# Substitutions in a minibinder against a phage tail protein

The target was a tail protein from unclassified Caudoviricetes, possibly a single domain of it.

Target sequence: METKVKFVEMMSRLLDTDNIYYEMIPEDNKIFPAFAYIFDDQQSTNEIKGSPQNQLILVSFDIATKSVDDLDAIQCKLLSLSGKRNRWFQLVQVVSQADGGTNIETQGDIVTALASITLYS

Starting binder: SYEELLEEFRRFRKIFRRIIHFLLIQAANRGDEDAQRLANAIYRIYRIIFRIFRKELKALKNQ

Computed backbone of the complex, before any changes:
């Protein structure tokens, strides 16, 4: 199973949503919370570094919500994965998030954040 | 050209996301409140530049 499929399945179950997009949330998106993910290309240059063949994958996970309370709830769910093995990955680390503040081009008061996630496969 | 701008966009994303990730590690592991504030500020700047790139790429694609 590809890493992208595993990641999306894991996050979809955790966050109880299918509103998860590769790379960017569509401009015309009206459903919140909404999420986007990007995998770091540098993971391929690190695959030889370790022995055995463990893979370290950095994921940038964008979050868009309608309230700070919703963002806090999402953060708590993300942290529940951190430091643990699960059915998809040997270890997930959720480092923390950067607060995006006010989104100038949103419909209303959309709160954004970026979570940095490390996956060990 | 579209291809040149797309390459710059990819480089921009890669650099900014790595900087933000590094600062978030410093904030979490060392209780560095200045690193957290800087990560937040850089992420906000990242969002602005991201939207500018996206608009420009869309414009070039539609030519």
């Amino acid at each position: 199973m590809e890493t992208k499929v595993k990641f999306v399945e894991m996050m979809s179950r955790l966050l109880d949503t299918d509103n998860i997009y590769y790379e960017m949330i569509p401009e015309d998106n009206k459903i919140f919370p909404a999420f986007a993910y990007i995998f770091d290309d540098q993971q391929s240059t690190n695959e030889i570094k370790g022995s055995p063949q463990n893979q370290l994958i950095l994921v940038s996970f964008d979050i868009a919500t309608k309230s700070v309370d919703d963002l806090d709830a999402i953060q708590c769910k993300l942290l529940s994965l951190s430091g643990k093995r699960n059915r998809w990955f040997q270890l997930v680390q959720v480092v923390s998030q950067a607060d995006g503040g006010t989104n100038i081009e949103t419909q209303g008061d959309i709160v954004t954040a970026l979570a940095s996630i490390t996956l060990y496969s | 050209s579209y291809e040149e701008l797309l390459e710059e966009f990819r480089r921009f994303r890669k650099i900014f996301r790595r900087i933000i990730h590094f600062l978030l590690i410093q904030a979490a592991n060392r209780g560095d409140e200045d690193a957290q504030r800087l990560a937040n500020a850089i992420y906000r700047i990242y969002r602005i530049i991201f939207r500018i790139f996206r608009k420009e790429l869309k414009a070039l694609k539609n030519q």

All structures and binding outcomes described here were predicted by computer rather than measured.

## R13Q and R54A

Binder R13, on helix 1, lay against target E23 and I38, forming a salt bridge with E23. On helix 2, R54 rested on target E27. The double variant was predicted to bind about as well as the starting design, which remained the reference. Q13 only grazed target E23 and M24, and A54 hardly reached E27. Both arginines seemed dispensable, although opposing effects could have cancelled.

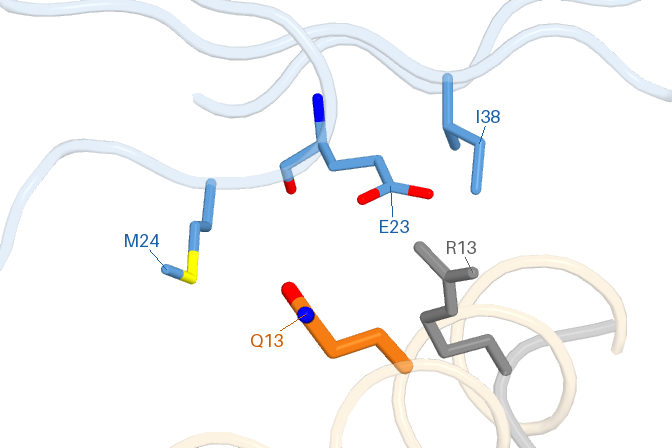
R13Q beside target E23, M24 and I38, with the old side chain gray, the new one orange and target residues blue. The close-ups each come from a single predicted structure, whose polar contacts are dashed; the text follows the consensus of the predictions, so the two can differ.

## L24I and R54V

Binder L24 sat on the target strand at S96, Q97 and A98, while R54 met E27. The prediction for this pair was a loss of binding. No reliable complex emerged. Both new residues are β-branched and less comfortable in a helix, so either could have been responsible.

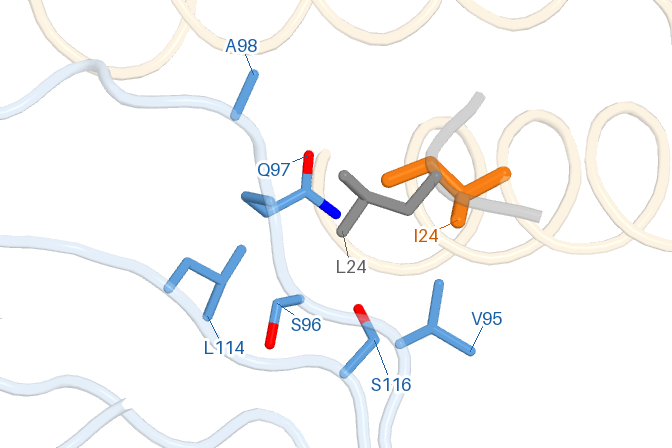
L24I near target S96, Q97 and A98.

## I25L

Binder I25 made a hydrophobic contact with target V95. With leucine there, predicted affinity matched the reference, and the substitution was not kept. L25 still covered V95, while binder L24 picked up target S116 and A28 settled against V95. Either aliphatic shape apparently suited this spot.

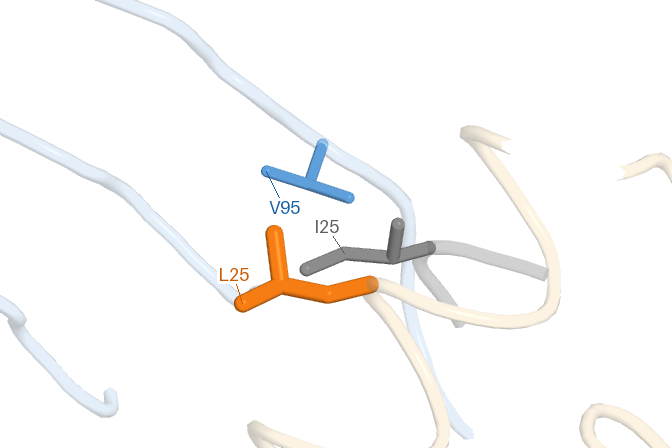
I25L beside target V95.

## R51K

Binder R51 hydrogen-bonded to target N103 and lay along E105 in a salt bridge. After R51K, the binder was expected to hold about as tightly, and arginine stayed. Lysine preserved the salt bridge but lost the hydrogen bond, suggesting that the bond to N103 added little.

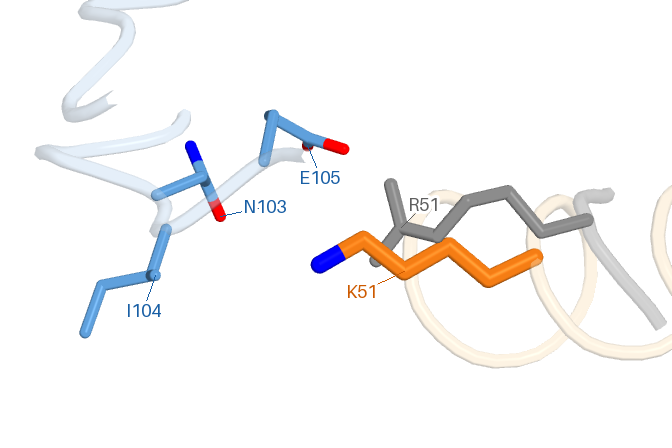
R51K near target N103 and E105.

## L24Y and R54K

This variant changed binder L24, over target S96–A98, and R54, against E27. Introducing the pair lowered predicted binding. The complex could not be placed with confidence. Since lysine preserves the charge, I suspected the tyrosine of crowding the strand, but the two were not separated.

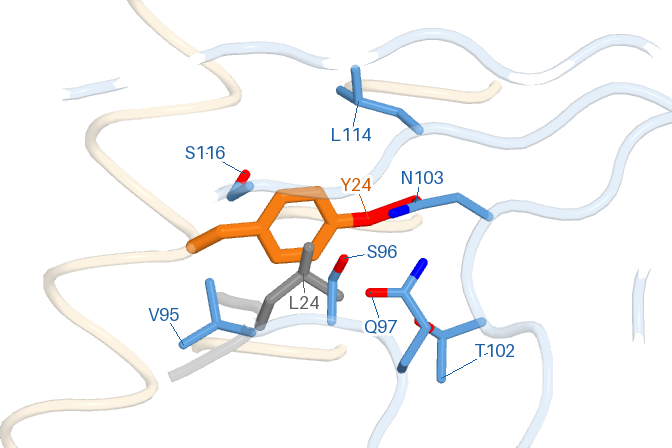
L24Y near target S96, Q97 and L114.

## I20D and A28D

Binder I20 leaned on target L114, and A28 just brushed V95. With aspartates at both positions, modelled binding fell. There was no trustworthy pose to inspect, but putting carboxylates against hydrophobic side chains would probably have cost hydration with nothing in return.

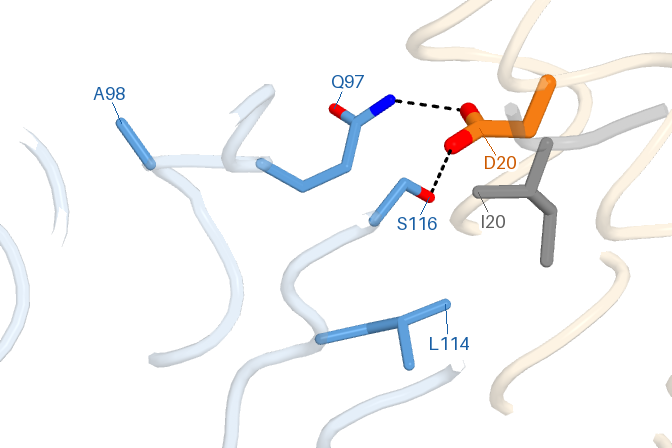
I20D near target A98 and L114.

## Y43H

Binder Y43, on helix 2, lay across target A98, D99, G100, A113 and L114, hydrogen-bonding to D62 and the backbone of A113. The histidine variant was predicted to bind worse. It gave no dependable pose. The shorter, more polar imidazole probably could not both cover that surface and reach the partners of the tyrosine hydroxyl.

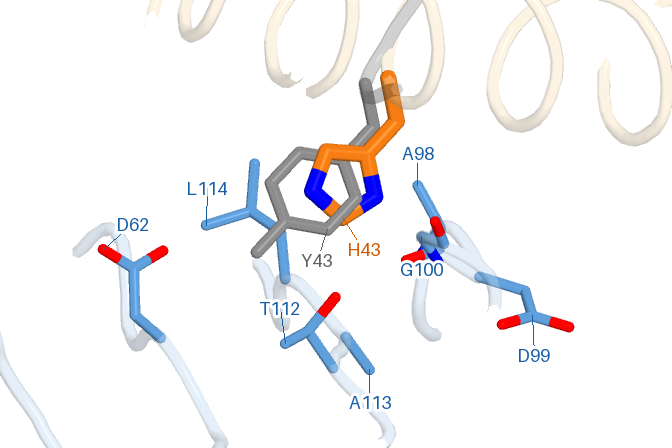
Y43H among target D62, A98, A113 and L114.

## R17N and A28Q

Binder R17 lay over target I38 and S60, with a hydrogen bond to S60 and a salt bridge to D62. A28 was only just in reach of V95. The prediction was a gain, and this variant became the reference.

N17 kept its contact and hydrogen bond with S60, giving up I38 and D62. Q28 lay against V95 and hydrogen-bonded to the backbone of target S96, while binder R44 gained a salt bridge to target D99. Neutral amides may have suited these strands by offering hydrogen bonds without a charge to bury, though neither substitution could be credited alone.

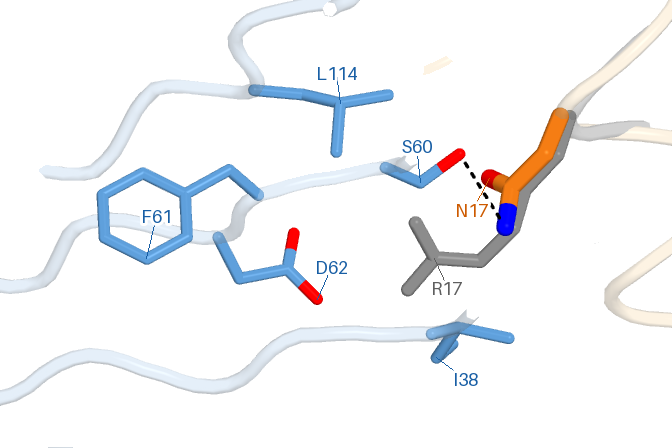
R17N near target I38, S60 and D62.

## R13Q

In the new reference, binder R13 touched target E23 and I38 and hydrogen-bonded to the E23 backbone. With glutamine there, predicted affinity increased, and Q13 was carried forward. It retained I38, and binder F9 now met E23. The shorter side chain may have let helix 1 settle differently. The same substitution had brought no gain alongside R54A, so its benefit apparently depended on the rest of the sequence.

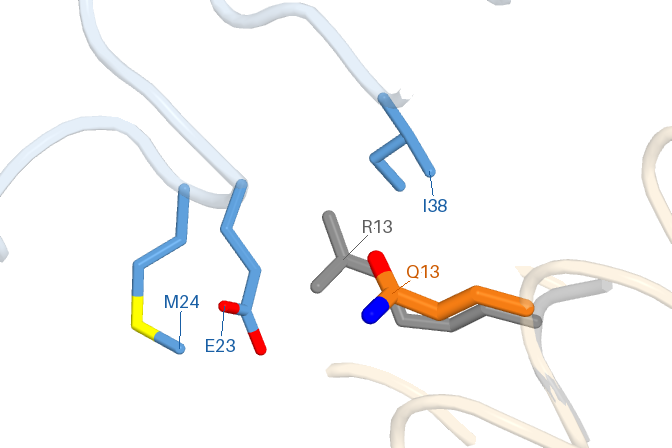
R13Q with target E23, M24 and I38.

## L24F and I25G

Binder L24 and I25 together covered the target strand from V95 to A98. After this pair of substitutions, the binder was expected to hold far less tightly. No convincing complex formed. Glycine removed the side chain facing V95 and probably loosened the helix, while phenylalanine may have fitted poorly where leucine had sat.

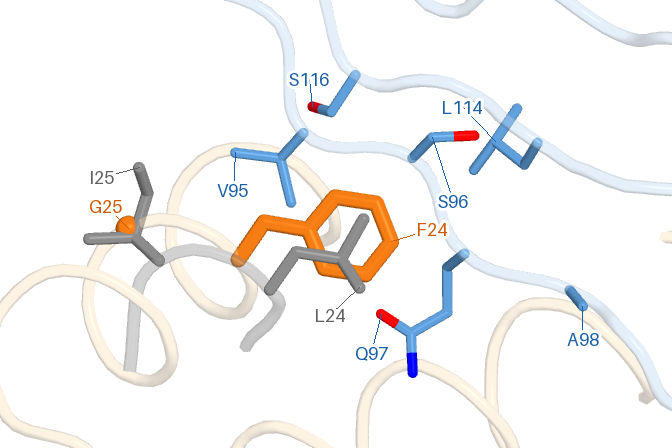
L24F and I25G along target V95 to A98.

## I20V and Y46E

Binder I20 contacted target L114, whereas Y46 only skimmed I38 and D62. These substitutions lowered predicted binding. V20 still reached L114, but E46 had no stable partner. Binder F9 also lost target E23 and M24, and Q13 lost I38. A smaller residue at 20 or a new negative charge near D62 could each have shifted the helices.

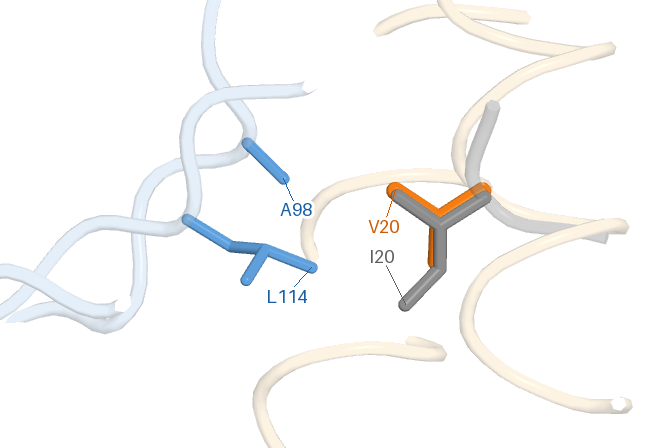
I20V near target A98 and L114.

## R54E

By this point binder R54 rested on target M24. With glutamate in its place, computed binding fell. E54 barely reached the target's M24 and I25, and binder F9 lost E23. A shorter, negative side chain may have been harder to seat on this acidic loop, at least with the neighbouring F50 present.

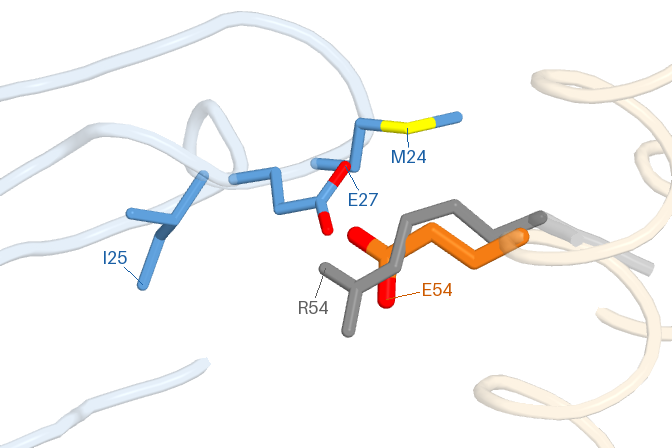
R54E near target M24, I25 and E27.

## Q13Y

Binder Q13 lay against target I38. The tyrosine variant was predicted to bind about as well, so glutamine was retained. Y13 touched both I38 and E23 and hydrogen-bonded to E23. The site evidently had room for a ring, but the added contacts brought no predicted advantage.

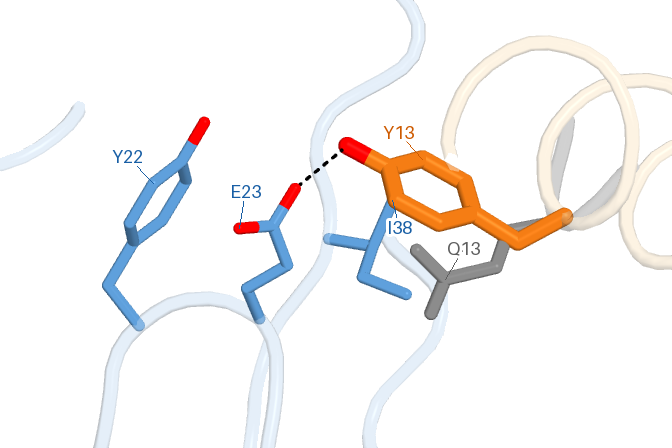
Q13Y beside target Y22, E23 and I38.

## H21I and N40W

Binder H21 rested on target L58 and hydrogen-bonded to S116. N40 lay against target D99 and bonded to its backbone. The prediction was a large loss of binding. The docking was too uncertain to interpret. Isoleucine could not supply the histidine's hydrogen bond, and tryptophan was probably too bulky for the asparagine's place, so either might have done the damage.

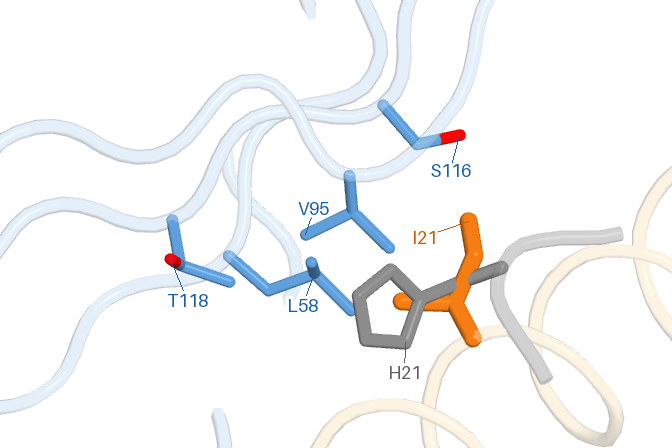
H21I near target L58 and S116.

## L6D

Binder L6, early in helix 1, had no persistent contact with the target. With aspartate there, predicted affinity dropped sharply. D6 made no steady contact either, but binder F9 lost target E23 and M24. Those changes hardly explained so large an effect. Aspartate may have disturbed the binder's own helix or packing, or been repelled by the acidic target.

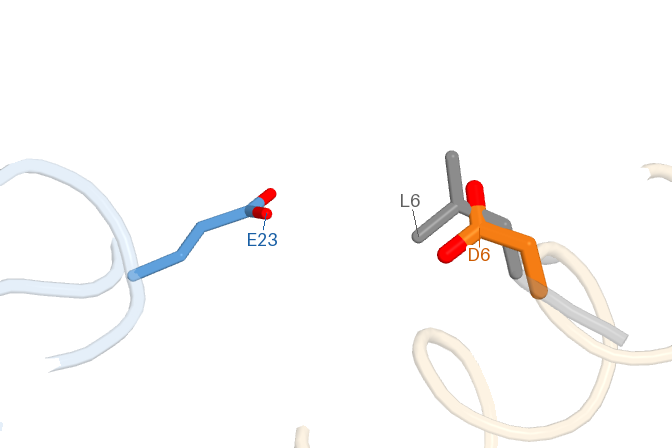
L6D with target E23.

## N40R and Y43W

Binder N40 held the backbone of target D99, and Y43 spanned A98–G100, A113 and L114 while bonding to D62. With both replaced, the binder was expected to bind much more weakly. No credible pose was found. Tryptophan, like histidine, lacks the tyrosine hydroxyl, which suggested that a ring alone was insufficient, although the long arginine could also have interfered.

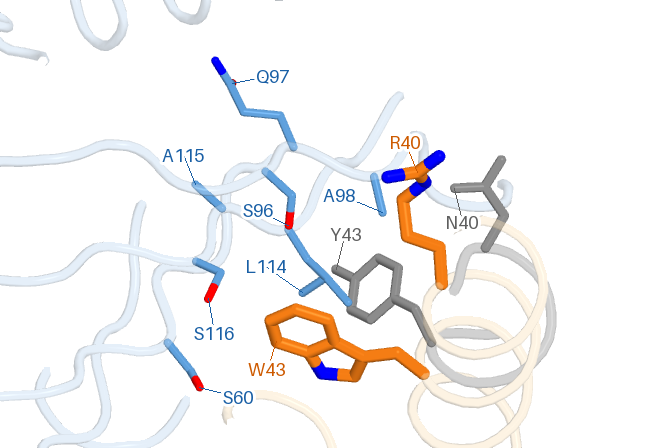
Y43W and N40R near target Q97, A98 and L114.

## F50Q and R54E

Binder F50 and R54, a turn apart on helix 2, both touched target M24. Introducing the pair raised predicted binding, and the variant became the reference. Q50 and E54 each lay against M24, despite E54 being close to the like charge of target E27.

R54E alone had been unfavourable, so adding F50Q made the difference. Replacing the rigid ring with a flexible amide may have let both residues settle on the methionine. F50Q was never tried with R54, leaving open whether the glutamate helped at all.

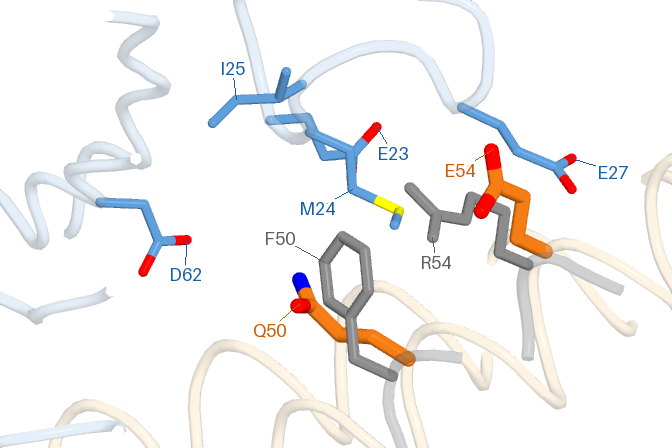
R54E and F50Q near target E23, M24 and E27.

## The final design

The best design carried R13Q, R17N, A28Q, F50Q and R54E. It was predicted to bind far better than the start, with a confidently modelled interface.

Final binder: SYEELLEEFRRFQKIFNRIIHFLLIQAQNRGDEDAQRLANAIYRIYRIIQRIFEKELKALKNQ

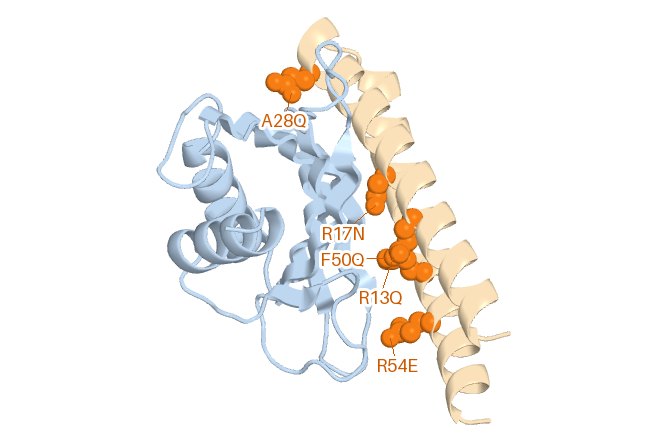
The final complex, with the target pale blue, the binder pale orange and side chains that differ from the start as orange spheres.

## What this target wants from a binder

The predictions favored keeping the contacts over the target's strands. Binder Y43 had the strongest case, combining a ring over A98–G100 and L114 with hydrogen bonds to D62 and A113. Around it, the preferred binder residues were aliphatic I20 on L114, L24 on S96–A98 and isoleucine or leucine at 25 on V95. H21 and N40 supplied hydrogen bonds to target S116 and D99. Apart from Y43 and I25, these positions were changed only in pairs, so their individual importance remained uncertain.

Neutral amides were favored at binder 13, 17, 28 and 50, in the combinations tried, although tyrosine served equally at 13 and Q28's contacts did not persist in the final model. Basic residues complemented the acidic surroundings: binder R10 paired with target E23, R18 with D40, R44 with D99, R47 and R51 with E105, and K58 with E27. Lysine sufficed at 51, and the original salt bridges from 13 and 17 were expendable.

The predictions argued against replacing Y43, and against variants with aromatics at 24, glycine at 25, long or bulky residues at 40, or aspartates facing target L114 and V95. They also disfavored aspartate at binder 6, despite its lack of steady target contact, and glutamate at 54 while F50 remained.